# Designing a minibinder against a DUF1850 domain-containing protein

The target is a DUF1850 domain-containing protein from Betaproteobacteria.

Target sequence: MLCLASGGAKAVLAIASFTLAWQHSVEKIRWEESYRVEAGALVLEEARVQGSGAGIEPPLASVLKDGFWRWQPRQAMPELLLTRSEFTPDYQFCTRDRCQPLAEIVPPAAAVTRLWACDKNMQAN

Starting binder: NWVEEVFEEAYEEALEAISDLSKLSRIVNRVMRRFSKQLEEMTKGAKAKFADQLKERVRERLRSR

Computed backbone of the complex, before any changes:
């Protein structure tokens, strides 16, 4: 399961994968990160960015396809710490069926929102 | 939270270094490199978001002068 927490706001989703998407505020460059939910870890399977110029360069092994630079980190992490603020647009949270603003799932009650793989018991640590 | 603390430090450094908004991206990129060790656990996408937020916060602060 996926657990999400921001301050006192919490959510639990019974999903095995998701995509985080966002745009840079000025350049309107879209970023996407697709994750798998595994026991004890979130795995970043693919990262995508439109063009170049977002201030962080794609890896040398990245491939340009469909207007996005793409690479597959396959990086397992125990948690994601997402910075959310009023100065930039919020994340979009996408599943197989649809995308919605992350605020509709967990409002940004604190500056940092934590995502992690949790068991059926929804303890937000 | 450690991410929040790093952000505030990076913001103060960028604000002290900036002389005009035409240099905002250059200053923020330099600050991001200075804090690269502290941010090393973040994904490239997360670092890009962090940098974008930093730029916008500096820009907003200078407008309020």
């Amino acid at each position: 399961m996926l657990c999400l927490a921001s301050g006192g706001a919490k959510a639990v989703l019974a999903i095995a994968s998701f995509t985080l998407a966002w745009q840079h505020s000025v350049e309107k460059i879209r970023w996407e990160e697709s994750y798998r939910v595994e026991a004890g870890a979130l795995v970043l399977e693919e990262a995508r960015v439109q063009g170049s110029g977002a201030g962080i360069e794609p890896p040398l092994a990245s491939v340009l396809k469909d207007g996005f630079w793409r690479w597959q980190p396959r990086q397992a992490m125990p948690e994601l710490l997402l910075t959310r603020s009023e100065f930039t647009p919020d994340y979009q949270f996408c599943t197989r069926d649809r995308c919605q603003p992350l605020a509709e799932i967990v409002p940004p009650a604190a500056a940092v929102t934590r995502l992690w793989a949790c068991d059926k018991n929804m303890q937000a640590n | 939270n450690w991410v929040e603390e790093v952000f505030e430090e990076a913001y103060e450094e960028a604000l002290e270094a900036i002389s005009d908004l035409s240099k905002l991206s250059r200053i923020v990129n330099r600050v991001m490199r200075r804090f690269s060790k502290q941010l090393e656990e973040m994904t490239k996408g997360a670092k890009a978001k962090f940098a974008d937020q930093l730029k916008e916060r500096v820009r907003e602060r200078l407008r309020s002068r």

All structures and binding outcomes here are predicted by computation, and none has been measured.

## The third helix and its surroundings

What happens if we change the binder's alanine 46 to threonine and aspartate 52 to proline? Ala46 grazes the target's Trp22 and Glu33, while Asp52 rests against its His24 and hydrogen-bonds to its Ser25. The modelled interaction gets much weaker, and the mutant has no reliable pose. Proline cannot supply those side-chain bonds and tends to disrupt helices, making it the likelier culprit, though the edits are not separated.

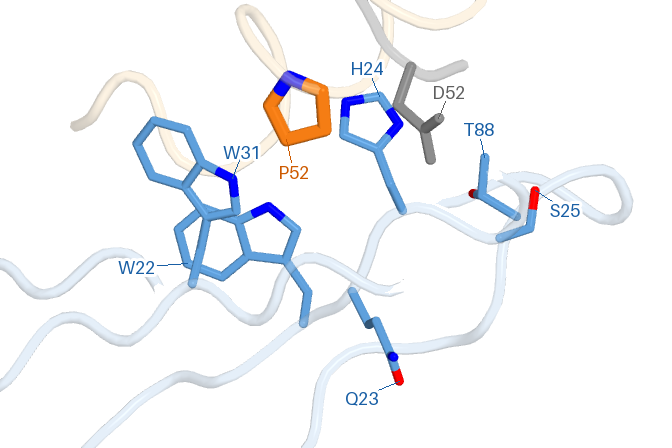
Aspartate 52 to proline near the target's His24 and Ser25, with the old side chain gray, the new one orange and target residues blue. Throughout, dashed lines are the polar contacts of just the one model drawn; the text goes by what most predictions agree on, which may be fewer bonds.

How about lysine 55 to methionine, where the lysine makes no lasting contact with the target? The modelled interaction is essentially unchanged. Methionine finds no partner either, so the position probably contributes little, and the starting design remains the current lead.

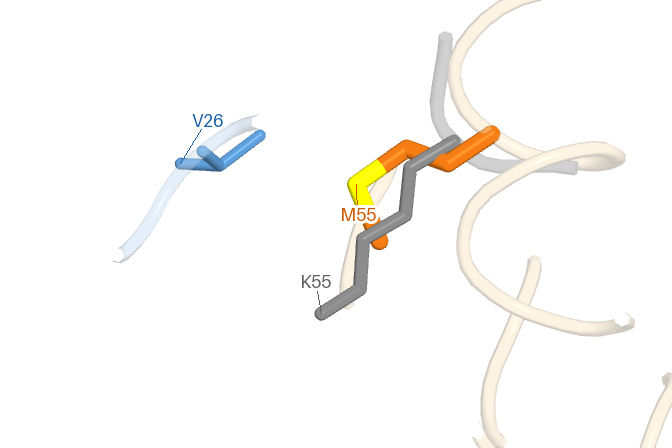
Lysine 55 to methionine, with the target's Val26.

Next, what of lysine 47 to valine? This lysine only brushes the target's Ile56. The modelled interaction weakens, and the binder cannot be placed with confidence. So faint a contact hardly explains that; perhaps valine, branched close to the backbone, suits the helix poorly.

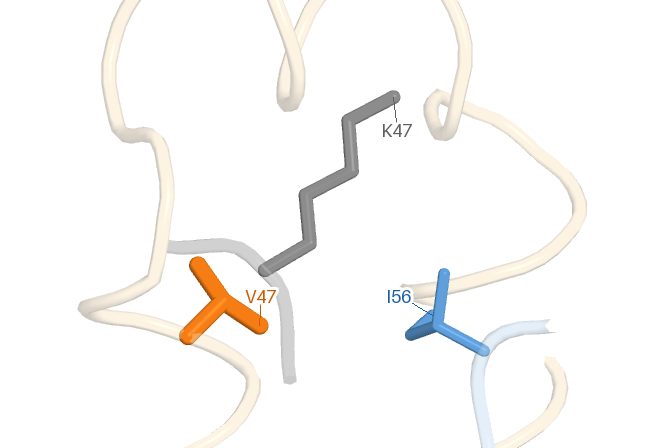
Lysine 47 to valine, laid onto the earlier design's pose, with the target's Ile56.

Suppose we pair asparagine 1 to aspartate with glutamine 53 to serine? Asn1 touches the target's Val112; Gln53 lies against its Thr83 and Thr88, hydrogen-bonding to Thr83's side chain and backbone. The result is a weaker modelled interaction and an uncertain pose. Serine may be too short to reach Thr83, although the new charge at the binder's tip could also matter.

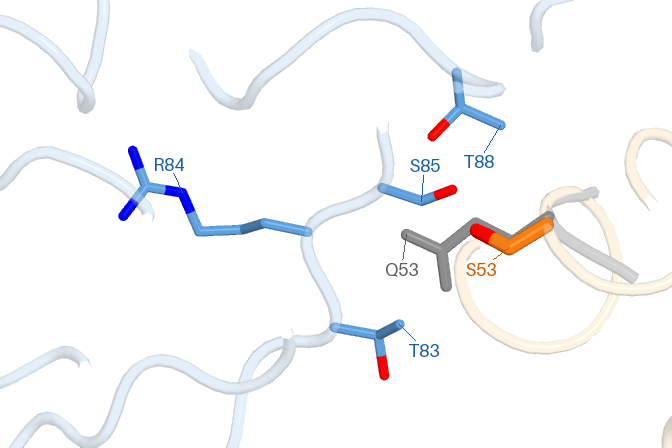
Glutamine 53 to serine, with the target's Thr83, Ser85 and Thr88.

What does lysine 44 to leucine do? The lysine lies against the target's Trp31, Ile56, Pro59 and Trp71. The modelled interaction holds steady. Leucine touches the same residues, suggesting that this greasy patch uses lysine's hydrocarbon stem and has little need of its charge.

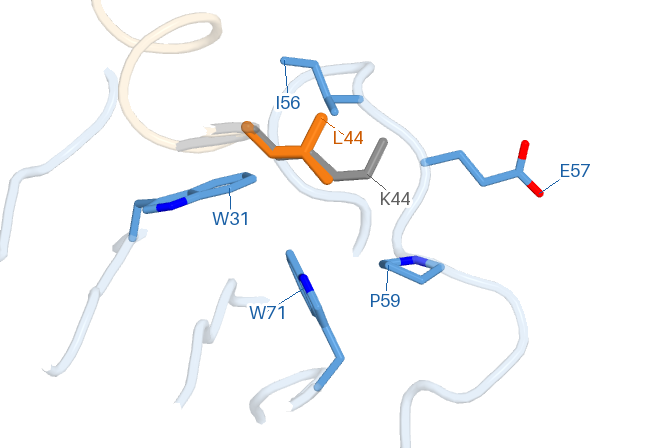
Lysine 44 to leucine, with the target's Trp31, Ile56, Pro59 and Trp71.

And glutamate 60 to proline, where the glutamate leans on the target's Phe87? There is no real change in the modelled interaction. The contact disappears, so it seems dispensable, and proline may do little harm this near the end of the helix.

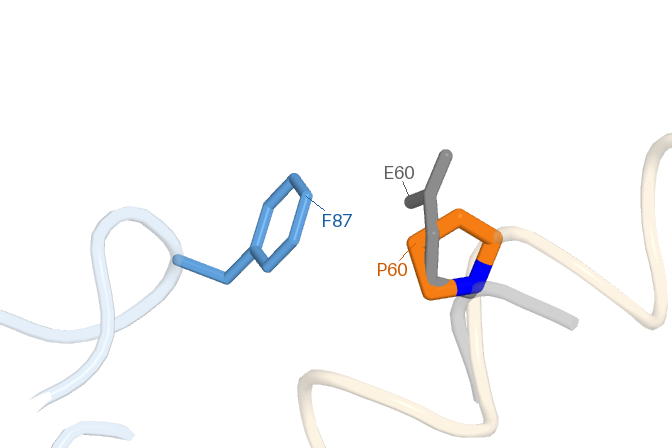
Glutamate 60 to proline, with the target's Phe87.

## The first helix and the loop before the third

What follows from leucine 15 to lysine, in the first helix, where the leucine has no steady hold on the target? The modelled interaction becomes much stronger, and this mutant is now the current lead.

Lys15 makes no steady contact either, but others shift. The binder's Val3, Phe50 and Gln53 gain contacts with the target's Ala111, Thr83 and Ser85, respectively. Its Trp2 and Val3 leave the target's Leu81, and its Asn1 leaves the target's Val112. The effect is presumably indirect, perhaps through how the helices settle together.

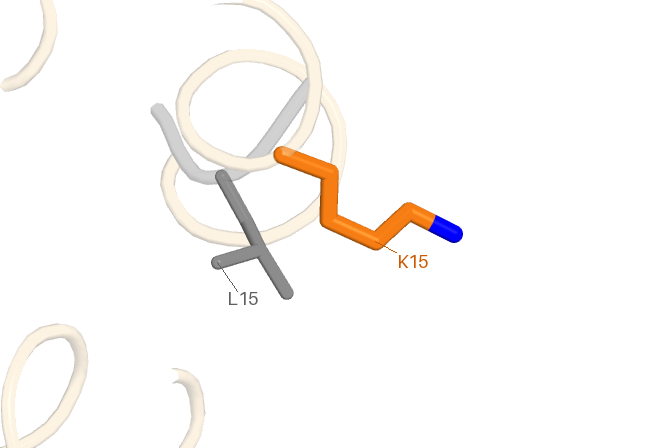
Leucine 15 to lysine, with the old binder laid onto the new pose and no target residue near enough to draw.

What if we combine threonine 43 to leucine with glycine 45 to phenylalanine? Thr43 hydrogen-bonds to the target's Glu33 and touches its Leu44 and Met77; Gly45 bonds to the same glutamate through its backbone. The modelled interaction gets far weaker, with no dependable pose. Leucine lacks threonine's hydroxyl and a phenyl ring may not fit where glycine sat, so either edit could be responsible.

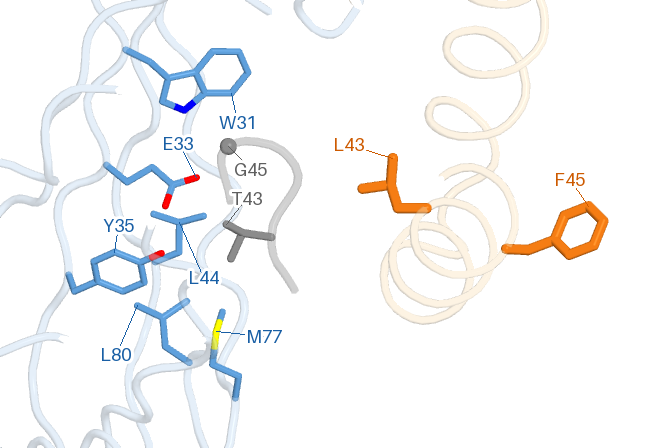
Threonine 43 to leucine and glycine 45 to phenylalanine, laid onto the earlier design's pose, with the target's Trp31, Glu33, Leu44 and Met77.

Now, what about glutamate 41 to glycine? This loop glutamate sits close to the target's Glu79, another negative charge. The modelled interaction gets stronger, and the edit joins Lys15 in the current lead. Gly41 forms a backbone-to-backbone hydrogen bond with the target's Leu81. Removing the repulsion plausibly lets the loop settle against that strand.

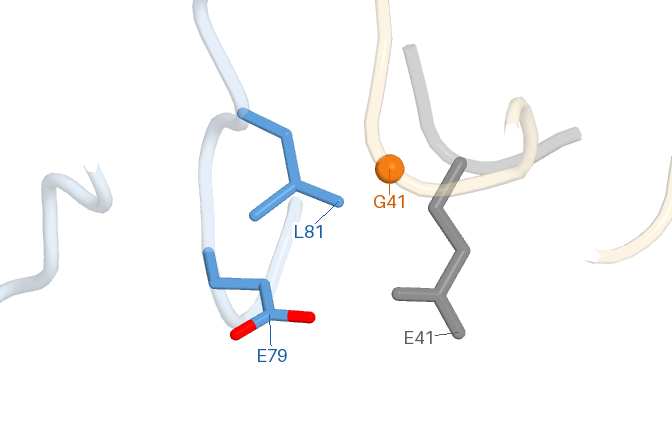
Glutamate 41 to glycine, with the target's Glu79 and Leu81.

## Along the target's strands

How do alanine 46 to valine and glutamate 60 to aspartate fare together? Ala46 now skims the target's Trp22, Glu33, Leu81, Leu82 and Tyr91, and Glu60 touches its Phe87. The modelled interaction stays level. Val46 reaches the target's Leu82 and Asp60 keeps the Phe87 contact, but the binder's Ala48 loses the target's Trp31, so gain and loss may cancel.

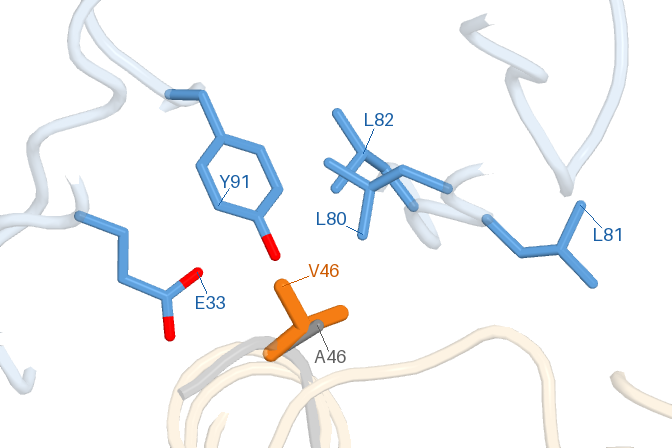
Alanine 46 to valine, with the target's Leu81, Leu82 and Tyr91.

What would you expect from glutamine 38 to tryptophan with glycine 45 to aspartate? Gln38, in the second helix, just grazes the target's Leu81, while the Gly45 backbone bonds to its Glu33. The modelled interaction weakens sharply. Trp38 finds no steady partner. Asp45 presses on the target's Trp31 and Glu33, losing the backbone bond and bringing like charges together. That looks like the main cost, although the tryptophan may share the blame.

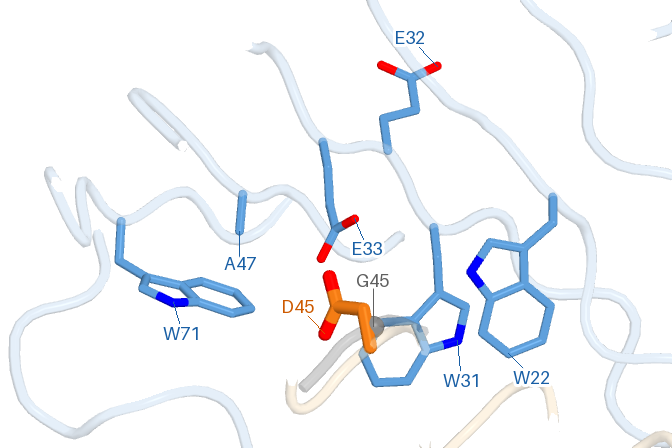
Glycine 45 to aspartate, with the target's Trp22, Trp31 and Glu33.

What does alanine 46 to valine do alone, given alanine's faint contacts around the target's Leu82? Again the modelled interaction is about the same. Valine meets Leu82, and the binder's Leu21 picks up the target's Val26, but Ala48 of the binder again loses the target's Trp31. A small increase in bulk apparently brings no net benefit.

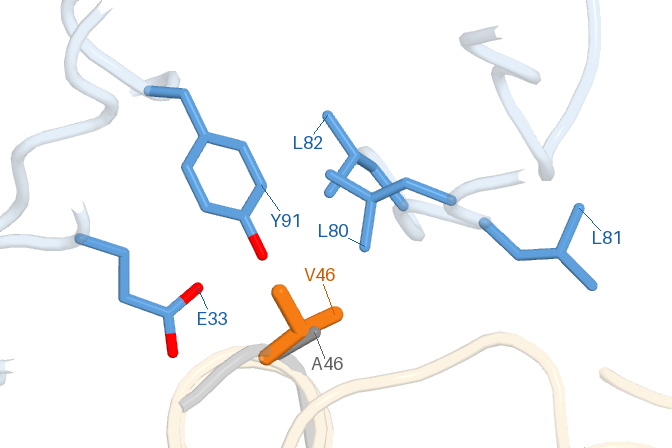
Alanine 46 to valine alone, with the target's Glu33, Leu82 and Tyr91.

Where does glycine 41 to leucine take us, when the glycine's backbone bonds to the target's Leu81? The modelled interaction neither rises nor falls appreciably, so the current lead keeps glycine. Leucine preserves the bond and adds packing on the target's Pro78, Glu79 and Leu81. Since both residues serve, the earlier gain probably came from removing glutamate more than from glycine's flexibility.

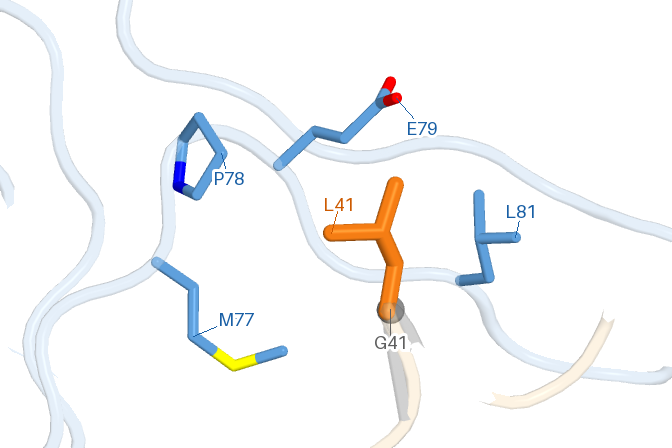
Glycine 41 to leucine, with the target's Pro78, Glu79 and Leu81.

Consider threonine 43 to methionine: what happens at a residue that bonds to the target's Glu33 and touches its Leu44 and Met77? The modelled interaction gets weaker. Methionine keeps the packing and extends it to the target's Gln75 and Leu80, but the hydrogen bond is gone. Extra greasy contact seemingly cannot replace a well-placed hydroxyl.

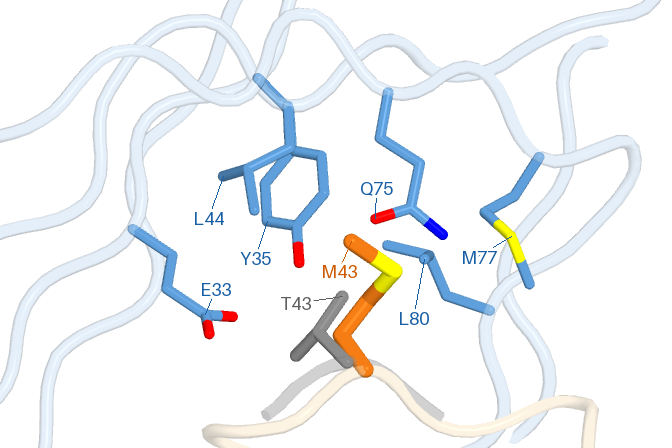
Threonine 43 to methionine, with the target's Glu33, Leu44, Gln75, Met77 and Leu80.

And glycine 45 to asparagine, at the other binder residue bonded to the target's Glu33? A weaker modelled interaction results. Asparagine lies against the target's Trp31 and Glu33, the backbone bond is lost, and the binder's Thr43 slips off the target's Leu44. Even a neutral side chain is costly, which suggests that this spot has too little room for any of the three replacements tried.

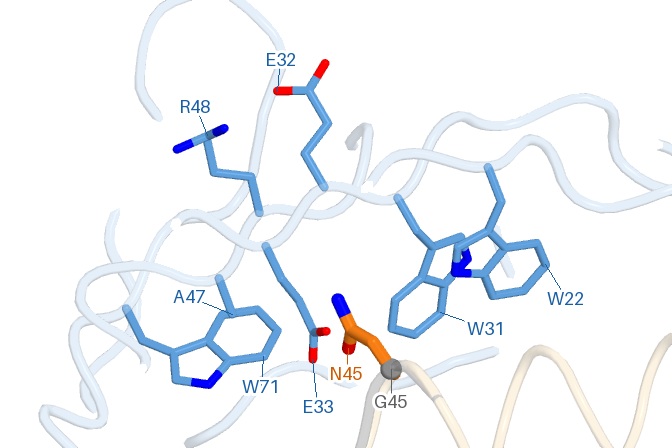
Glycine 45 to asparagine, with the target's Trp22, Trp31 and Glu33.

## The target's Thr83 to Tyr91 stretch

What comes of glutamine 53 to methionine together with arginine 57 to histidine? Gln53 hydrogen-bonds to the target's Thr83 and also touches its Ser85 and Thr88, while Arg57 rests on its Phe87. The modelled interaction is much weaker. His57 still meets Phe87, and Met53 packs in much the same place as glutamine but without the hydrogen bonds. Their loss is the likely cause, as with serine earlier, though neither edit at position 53 is tested alone.

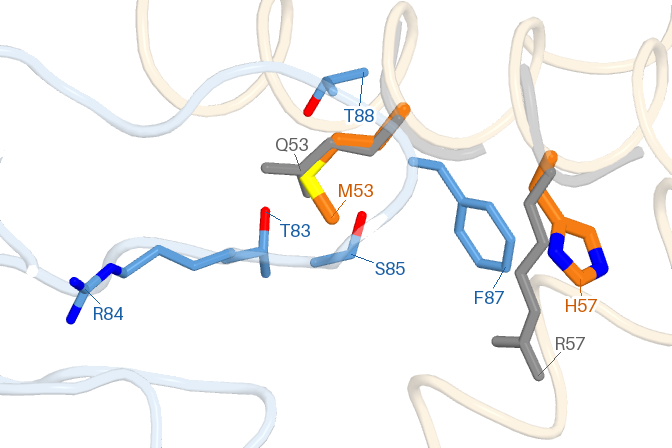
Glutamine 53 to methionine and arginine 57 to histidine, with the target's Thr83, Ser85, Phe87 and Thr88.

How does arginine 57 to glutamine alone affect things, given arginine's contact with the target's Phe87? The modelled interaction hardly moves. Glutamine lies on the same ring, so a positive charge appears unnecessary here.

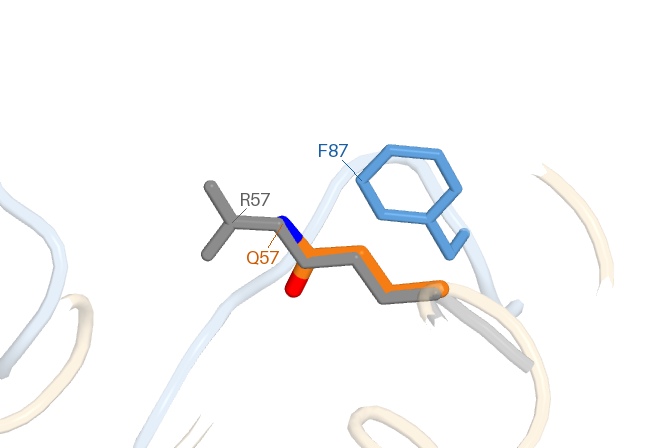
Arginine 57 to glutamine, with the target's Phe87.

What about its neighbour, glutamate 56 to glutamine? In the current lead, Glu56 sits against the target's Ser25, Phe87 and Thr88. The modelled interaction remains much as it was. The similarly shaped glutamine retains these contacts, suggesting that fit matters more than charge.

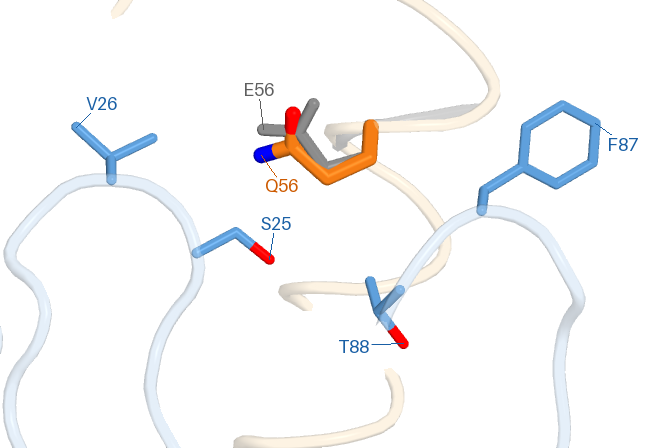
Glutamate 56 to glutamine, with the target's Ser25, Phe87 and Thr88.

What if serine 19 to glycine accompanies alanine 46 to leucine? Ser19 is a loop residue with no lasting target contact, and Ala46 only skims the area around the target's Trp22, Leu82 and Tyr91. The modelled interaction strengthens, and both edits enter the current lead.

Leu46 packs against Trp22, Leu82 and Tyr91, while the binder's Thr43 gives up the target's Met77. Leucine's longer reach probably fills a hydrophobic pocket that valine only enters. Gly19 makes no steady contact, but an indirect contribution cannot be excluded.

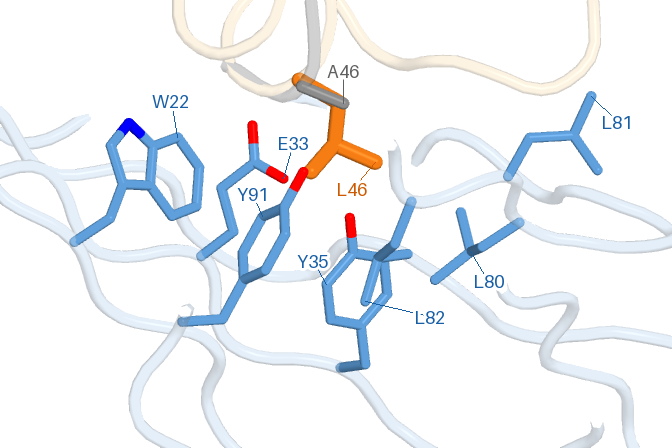
Alanine 46 to leucine, with the target's Trp22, Leu82 and Tyr91.

## What this target wants from a binder

The best design overall carries leucine 15 to lysine, serine 19 to glycine, glutamate 41 to glycine and alanine 46 to leucine. Its modelled interaction is far stronger than the starting design's, and its interface is predicted with confidence.

Final binder: NWVEEVFEEAYEEAKEAIGDLSKLSRIVNRVMRRFSKQLEGMTKGLKAKFADQLKERVRERLRSR

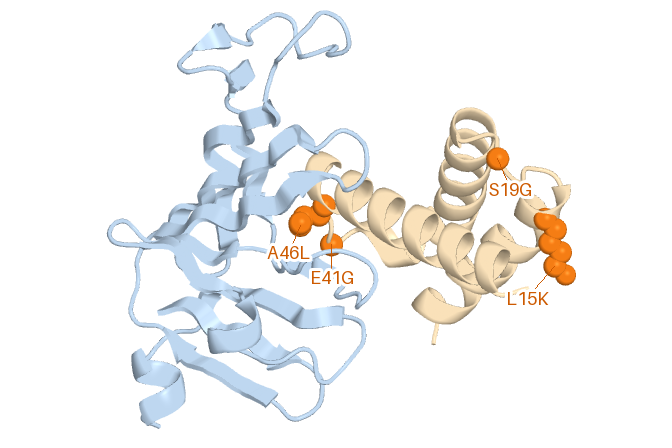
The whole final complex, with the target pale blue, the binder pale orange and side chains that differ from the start as orange spheres.

The predictions favor an interface carried by the binder's third helix and the loop before it. They favor an uncharged residue at position 41, whose backbone bonds to the target's Leu81, and the hydroxyl of Thr43 and bare backbone of Gly45 facing the target's Glu33. At position 46 they point to leucine, filling the space among the target's Trp22, Leu82 and Tyr91.

Further along, they favor keeping hydrogen-bonding side chains: Asp52 for the target's Ser25 and Gln53 for its Thr83, though both are changed only in paired edits. Lys49, never edited, lies against the target's Trp22 and Tyr91 and bonds to its Thr88 and Pro89. Binder positions 44, 55, 56, 57 and 60 tolerate the single edits tried, and away from the interface, lysine is preferred over leucine at position 15.

The predictions argue against negative charge near the target's Glu79 or Glu33, a side chain at binder position 45, valine at 47, proline in the middle of the third helix, and trading a hydrogen bond for hydrophobic bulk at 43 or 53.